Minibinder design against the archaeal probable transcription termination protein NusA

NusA target sequence: MVKLTNDEIKCMTLFQQLTGASARDCIVDKETAIFVVSEGELGRAIGKGGSAIMRVRDVFKRKIEVVEYAENPERFVRNIFSAVEIKNLKIDESGVSRMVRVTVDSRDRGTAIGRNGEKVKMARMLMQRYFGMDLRLL

Starting binder sequence: SIKKEIRRSVKRFVKAFKNGGPDERREAIIDFADEMSKEGISQEKIIDLVALLLSLFQNGRTDPEQMISAAEELIDD

Structure prediction before any mutation:
């Protein structure tokens, strides 16, 4: 269970008021706010035609990322990379360091990496935060 | 002045929250944030302001003058 600061609780409360979706976690900095929503809440967080997530952007004035939580690491990785086709996903639990290796369609690799590697950096942070796993995009 | 605009914005927010349903409340939040941004208040303070006002409503402390005073104190920090 991730422990939340007062600022994170404030941001999650505001997110829930703006979207109606239940958030489990948020990571907010000057340029980006990441909200991890409860399983089944992604549609509500985005809203019809993106209306809910646009309200969040209007208030926070920064890039908004929304990821649906999953207790299963493989499913959570698929939730993070839902915009791309995953060709192979392999969890390596041998040794002391656990790793998720993700192979995406070559034409989707740029999307999976994101501008300046921001998407893959977010994925690595979330996997470490919730599962104690490294992540490699192949 | 900035204090004049804060008072006006808080009163508008309170009225919308007392009288409105979920959609009106969401619009009030957006409108309040936009009004504070136009007054040059930083985005971090705006988030804190909205969180403060929402907390006051959740705790039943909806007197406009109390809410205005609390908002002004936060901005002066």
């Amino acid at each position: 269970m991730v422990k939340l600061t007062n600022d994170e609780i404030k941001c999650m409360t505001l997110f829930q008021q703006l979207t109606g979706a239940s958030a489990r976690d948020c990571i907010v900095d000057k340029e980006t706010a990441i909200f991890v929503v409860s399983e089944g809440e992604l549609g509500r967080a985005i809203g019809k035609g993106g209306s809910a997530i646009m309200r969040v952007r209007d208030v926070f004035k920064r890039k908004i990322e929304v990821v649906e939580y999953a207790e299963n690491p493989e499913r959570f990785v698929r939730n993070i990379f839902s915009a791309v086709e995953i060709k192979n996903l392999k969890i390596d639990e041998s040794g002391v360091s656990r790793m998720v290796r993700v192979t995406v369609d070559s034409r989707d690799r740029g999307t999976a990496i994101g501008r300046n590697g921001e998407k893959v950096k977010m994925a690595r942070m979330l996997m470490q935060r919730y599962f104690g796993m490294d992540l490699r995009l192949l | 002045s900035i204090k004049k605009e804060i008072r006006r914005s808080v009163k508008r927010f309170v009225k919308a929250f007392k009288n409105g349903g979920p959609d009106e409340r969401r619009e009030a939040i957006i409108d309040f944030a936009d009004e504070m941004s136009k007054e040059g208040i930083s985005q971090e303070k705006i988030i804190d302001l909205v969180a403060l006002l929402l907390s006051l409503f959740q705790n039943g402390r909806t007197d406009p003058e109390q809410m205005i005073s609390a908002a002004e104190e936060l901005i002066d920090d």

None of these binders was made or assayed; all structures and effects on binding are predictions.

1. Gln43His, in the binder's third helix, was predicted to weaken binding. Neither the starting design nor this variant could be placed reliably on NusA, so there were no contacts to explain the difference. The starting design remained the template, meaning the best design so far, from which the next variant was built.

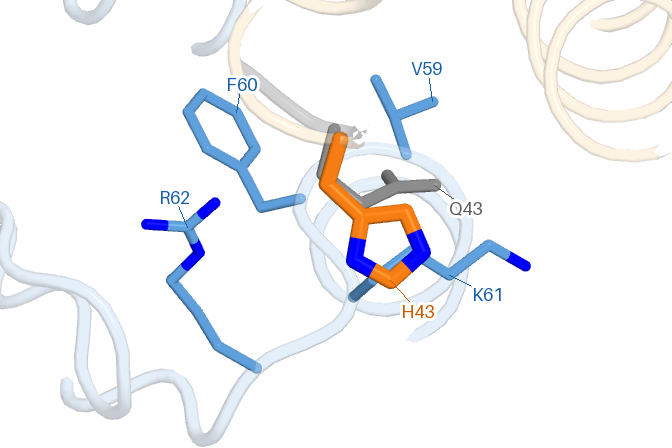
Gln43His is shown with target Val59, Phe60, Lys61 and Arg62, with the old side chain gray, the new one orange and the target's residues blue. Each close-up shows one of several predicted models, with close polar atoms joined by dashes; the text follows the consensus of the predictions, so the two can differ.

2. Arg25Gln, in the second helix, had a positive predicted effect. The binder now took up a defined position, in which Gln25 just grazed target Gln17. So light a contact hardly explains the gain, although removing a positive charge may have eased the approach to a surface bearing lysines and arginines. This variant became the template.

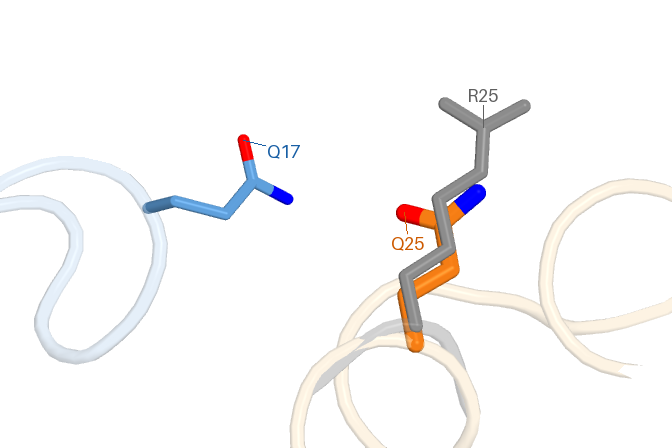
Arg25Gln is shown beside target Gln17.

3. Val14Ala, in the first helix, was predicted to be neutral. Neither valine nor the smaller alanine made a lasting contact with NusA, consistent with a position outside the interface. The template kept Val14.

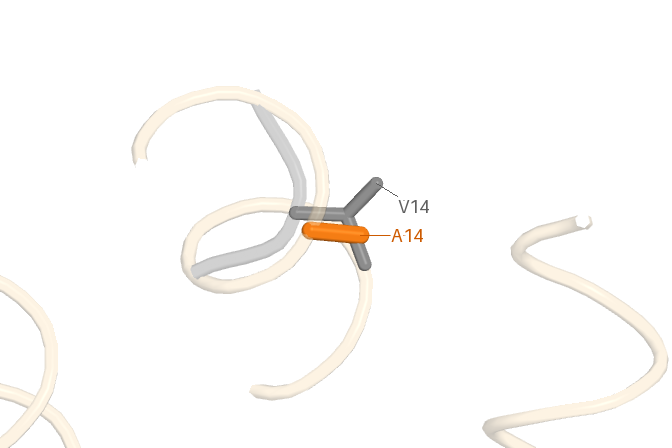
Val14Ala is shown with no target residue near enough to draw.

4. Arg26Tyr, in the second helix, was predicted to be strongly deleterious. Arg26 had donated hydrogen bonds to the backbone of target Gln17 and Leu18 and lain against target Leu18 and Arg55, despite sharing the latter's charge. With tyrosine, the binder had no dependable placement. A rigid aromatic ring probably could not reproduce the reach and hydrogen bonding of arginine, which was retained.

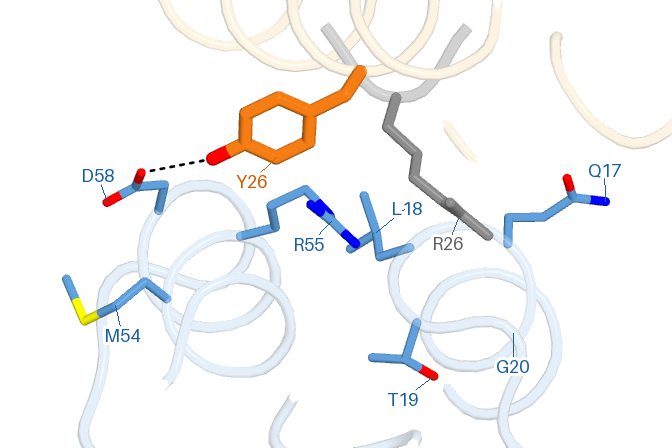
Arg26Tyr is shown with target residues including Gln17, Leu18, Arg55 and Asp58.

5. Leu54Tyr, in the third helix, gave a much poorer predicted binder. Leu54 had rested against target Gln17, whereas the variant no longer settled into a clear arrangement with NusA. The larger ring may have fitted badly into a space suited to leucine. The replacement was dropped.

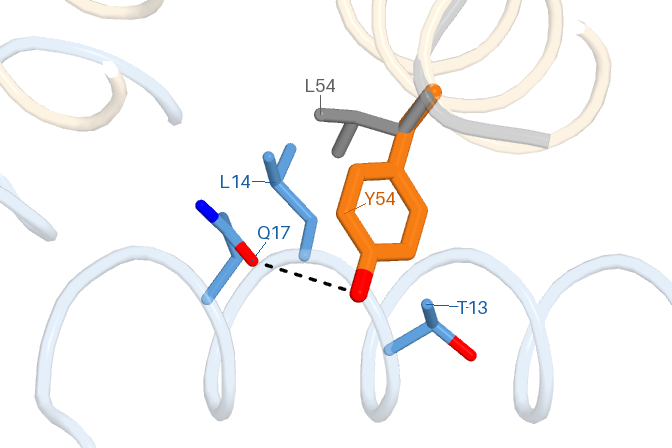
Leu54Tyr is shown with target Thr13, Leu14 and Gln17.

6. With Asp48Ser and Leu54Lys, both in the third helix, the modelled interaction got far weaker. Asp48 had formed a salt bridge with target Lys10 while lying near the like-charged target Asp7, and Leu54 had met target Gln17. The variant's placement was uncertain. Losing the salt bridge, putting a charge where leucine had been, or both could have been responsible, and neither replacement was kept.

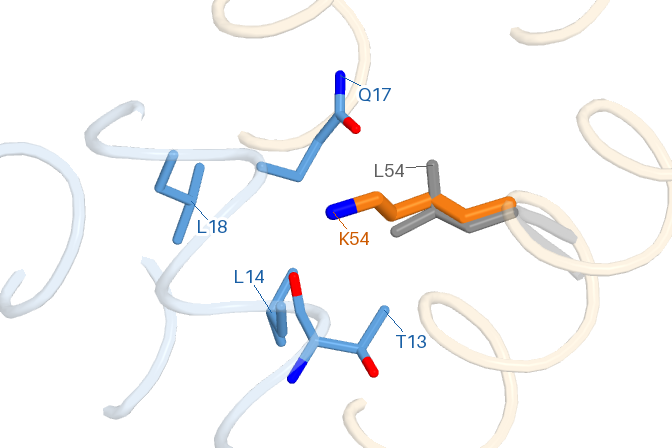
Leu54Lys is shown with target Thr13, Leu14, Gln17 and Leu18, with the variant superimposed on the template's pose.

7. Glu44Asp and Ile47Val in the third helix, together with Arg61Asn in a loop, were predicted to strengthen binding. The shorter Asp44 preserved the salt bridge to target Arg62 and added one to target Lys30. Val47 sat against target Phe60 as isoleucine had, and binder position 61 made no persistent contact before or after. Elsewhere, binder Ile29 gained contact with target Val59, while binder Gln43 met target Arg62 and hydrogen-bonded to the backbone of target Lys30. Binder Asp48 was also no longer close to target Asp7. These scattered changes suggest that the binder had shifted, but no single replacement can be credited. All three were carried forward.

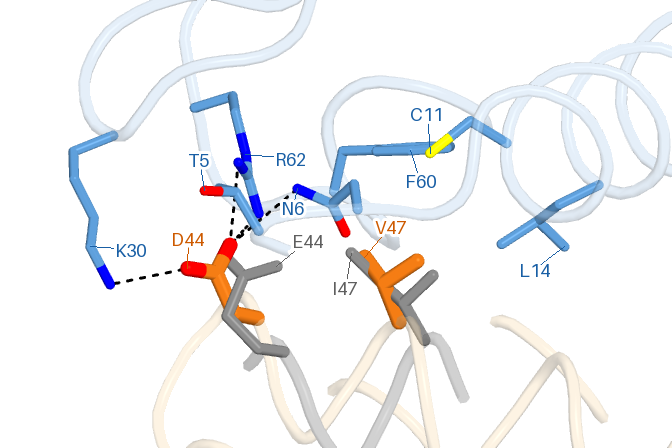
Ile47Val and Glu44Asp are shown with target residues including Leu14, Lys30, Phe60 and Arg62.

8. Asp34Lys in the second helix and Leu54Gly in the third had a large negative predicted effect. Asp34 had paired with target Lys61, Leu54 had brushed target Leu14 and Gln17, and the variant lacked a well-defined binding position. Lysine could have turned attraction into repulsion, while glycine removes a side chain and tends to destabilize helices. The two effects could not be separated, and the template was unchanged.

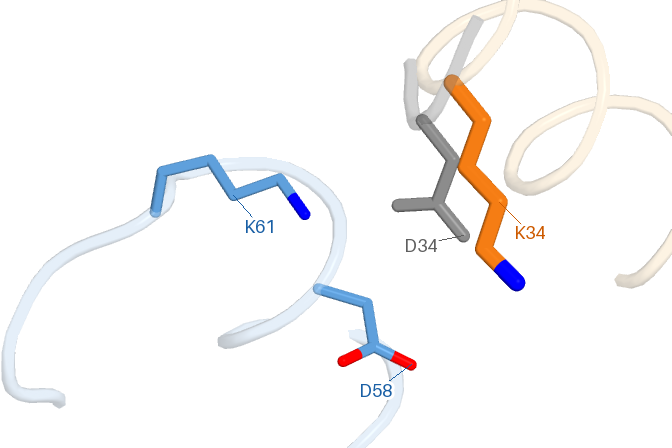
Asp34Lys is shown with target Asp58 and Lys61.

9. Ile30Val, in the second helix, was predicted to be beneficial. Both side chains lay against target Arg55, so the gain came with no new partner. Valine is one carbon smaller and may have fitted more comfortably against the arginine side chain. Val30 entered the template.

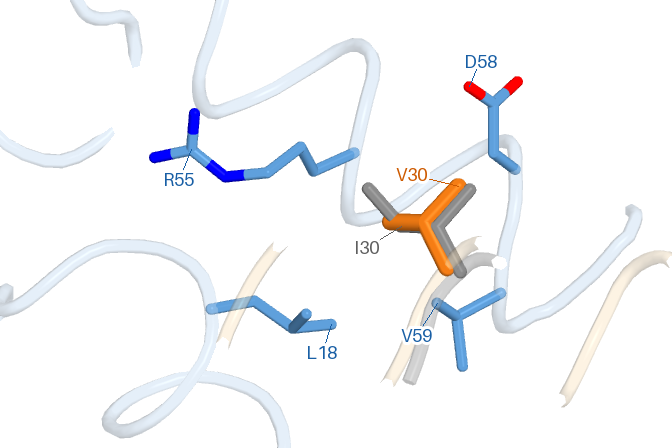
Ile30Val is shown with target Leu18, Arg55, Asp58 and Val59.

10. Val47Ile, Val50Ile and Ala51Val, all in the third helix, left predicted binding about the same. Ile47 reached target Leu14 as well as Phe60, but Ile50 only skimmed target Leu14 and Val59, where Val50 had sat firmly against Leu14. Position 51 stayed against target Lys10. Binder Gln43 came to rest on target Lys61 but lost its hydrogen bonds to the backbone of target Lys30 and Lys61, and binder Ile29 parted from target Val59. The added bulk seems to have traded some contacts for others, and the variant was not adopted.

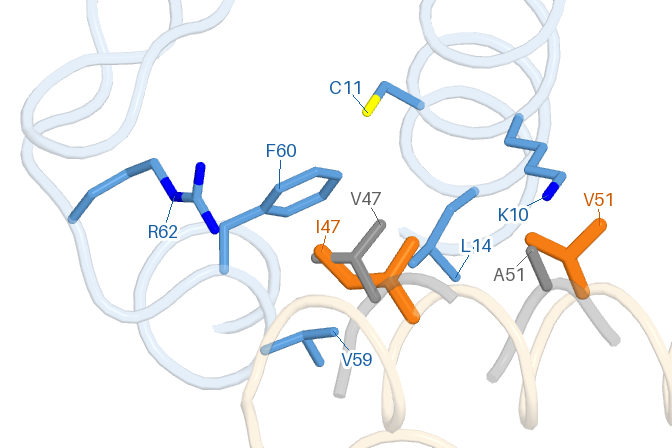
Val47Ile and Ala51Val are shown with target residues including Lys10, Leu14, Val59 and Phe60.

11. Val47Ile alone made the modelled interaction weaker. Like valine, isoleucine contacted target Phe60. Binder Gln43 gained a hydrogen bond to the backbone of target Val59 and leaned on target Lys61, but again lost its bonds to the backbone of target Lys30 and Lys61. Binder Ile29 again lost target Val59. In this template, the larger side chain apparently disturbed other contacts without finding a new partner, and Val47 stayed.

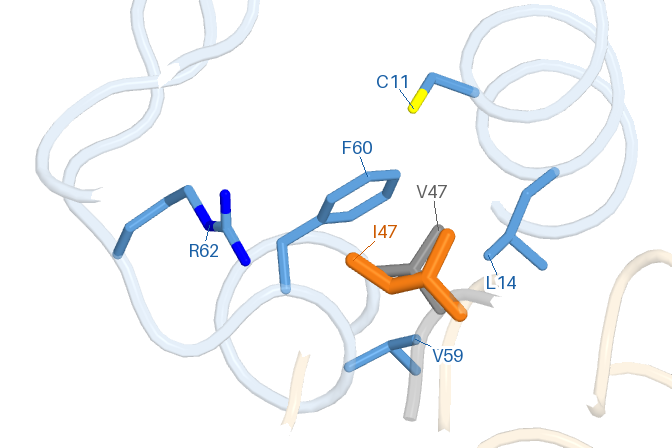
Val47Ile is shown with target Cys11, Leu14, Val59, Phe60 and Arg62.

12. Phe17Ile, Arg26Lys and Asp44Glu, in the first, second and third helices respectively, were predicted to weaken binding greatly. Ile17 lost the faint contact that phenylalanine had made with target Gln17. Lys26 still lay against target Leu18 and Arg55 but lacked arginine's hydrogen bonds to the target backbone. Glu44 only brushed target Lys30 and Arg62, where Asp44 had held a salt bridge to Arg62. Keeping the charges thus did not keep the polar contacts, which plausibly accounts for the decline, though each replacement's share is unknown. None was retained.

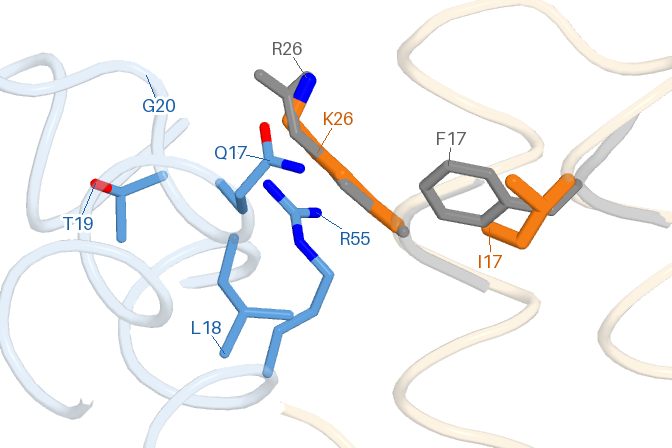
Arg26Lys and Phe17Ile are shown with target Gln17, Leu18, Thr19, Gly20 and Arg55.

13. Gln43Pro and Val50Ile, both in the third helix, produced a better predicted binder. Gln43 had hydrogen-bonded to the backbone of target Lys30 and Lys61 and touched target Arg62; proline gave up those contacts and rested on Lys61. Position 50 remained against target Leu14. Proline is often well tolerated at the start of a helix and may have stiffened this one, while isoleucine offers more nonpolar surface, but neither replacement was tested alone. Both joined the template.

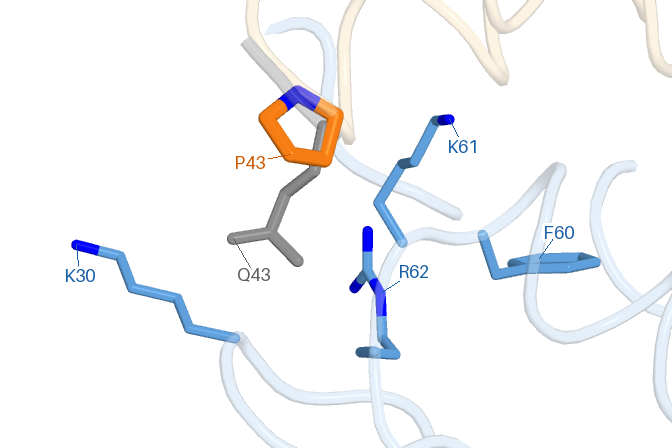
Gln43Pro is shown with target Lys30, Phe60, Lys61 and Arg62.

14. Val47Ile, made on this new template, had a positive predicted effect. Both valine and isoleucine contacted target Leu14 and Phe60, so the extra carbon may simply have filled that hydrophobic patch more completely. The same replacement had been deleterious in variant 11, before Pro43 and Ile50 were present. One possible reason is that there were no longer any Gln43 hydrogen bonds to disturb. Ile47 was carried forward.

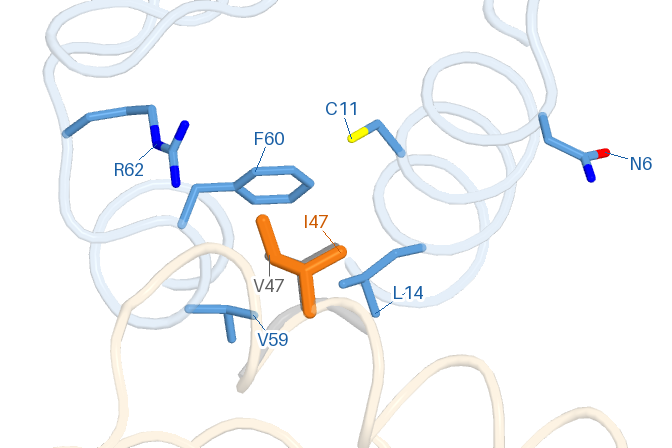
Val47Ile is shown with target residues including Cys11, Leu14, Val59 and Phe60.

15. Val30Ile, restoring the original second-helix residue, was predicted to be deleterious. Either side chain lay against target Arg55, so the contacts did not reveal why. The result agreed with variant 9, however, with valine preferred in both backgrounds. The template kept Val30.

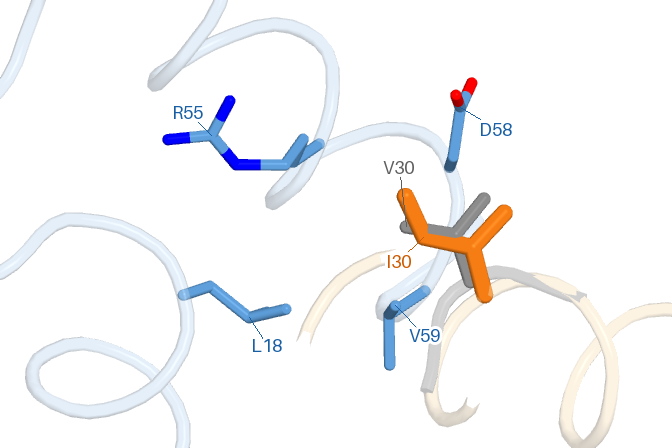
Val30Ile is shown with target Leu18, Arg55, Asp58 and Val59.

16. With Asp34Trp in the second helix and Leu54Gln in the third, the modelled interaction became much weaker. Asp34 had made only glancing contact with target Lys61, as had Leu54 with target Leu14 and Gln17, yet the variant could not be positioned with any certainty. The bulk of tryptophan, the lost negative charge or the polarity of glutamine might each have contributed. Both replacements were discarded.

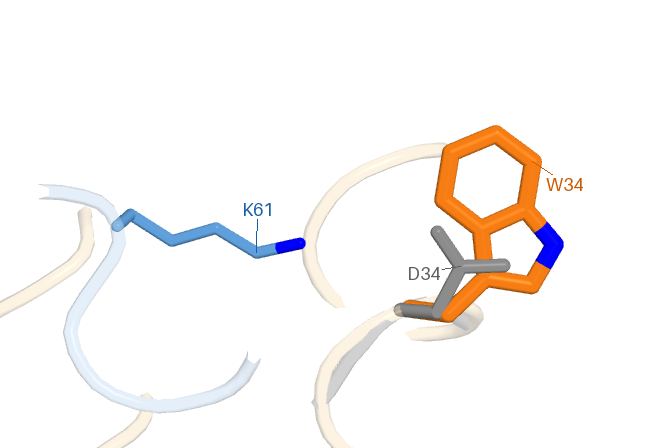
Asp34Trp is shown near target Lys61, with the variant superimposed on the template's pose.

17. Ser37His, in the second helix, made no appreciable difference to predicted binding. Serine had scarcely reached target Lys61, whereas histidine lay against it. The fuller contact with this flexible loop residue apparently added little, and Ser37 was retained.

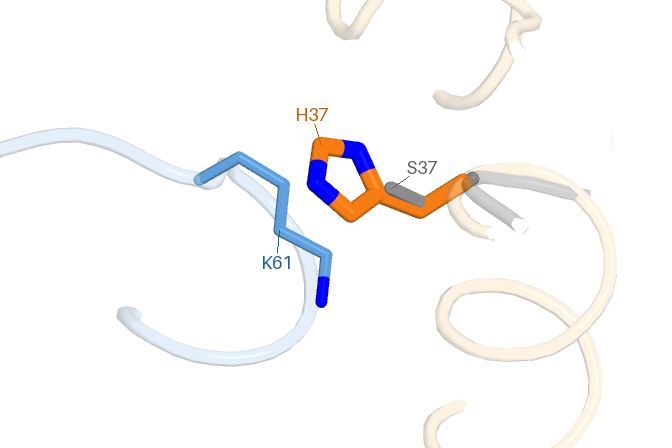
Ser37His is shown beside target Lys61.

The best design overall was variant 14, a far better predicted binder than the starting design and one with a confidently modelled interface. It carried Arg25Gln, Ile30Val, Gln43Pro, Glu44Asp, Val50Ile and Arg61Asn, with position 47 back at its original isoleucine.

Final binder sequence: SIKKEIRRSVKRFVKAFKNGGPDEQREAIVDFADEMSKEGISPDKIIDLIALLLSLFQNGNTDPEQMISAAEELIDD

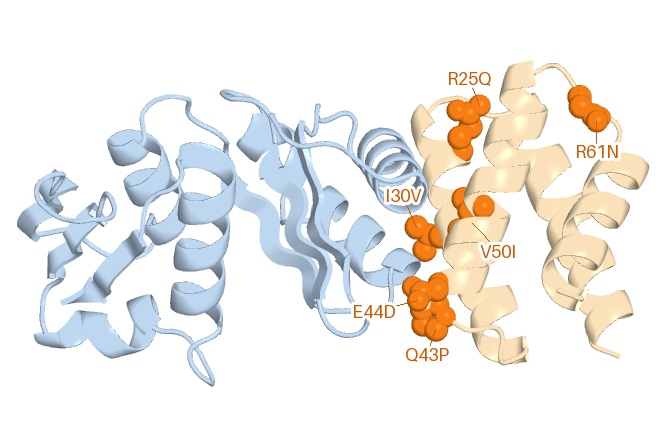
The whole final complex is shown with the target pale blue, the binder pale orange and the side chains that differ from the start as orange spheres.

The predictions favored a binder whose second and third helices covered target Leu14, Leu18, Val59 and Phe60 with aliphatic side chains. Binder Ile29 met Leu18 and Val59, Ala33 met Val59, Ile47 met Leu14 and Phe60, and Ile50 met Leu14. Small differences in size mattered: valine was preferred to isoleucine at binder position 30, against target Arg55, while isoleucine improved on valine at position 47 only once Pro43 and Ile50 were in place.

Around that patch, the favored design used Arg26 to hydrogen-bond to the backbone of target Gln17 and Leu18, and Asp44 and Asp48 to form salt bridges with target Arg62 and Lys10, respectively. Its compact Pro43 rested on target Lys61 and its Ala51 on target Lys10, and glutamine was preferred to arginine at position 25.

The predictions argued against tyrosine at binder position 26 or 54, and more broadly for keeping Arg26 and Leu54. Every variant that replaced either was a far poorer predicted binder, even though Leu54 ended up touching the target only lightly. Lysine at 26, lysine or tryptophan at 34, glutamate at 44 and serine at 48 also warrant caution, although the evidence against them came only from combined replacements.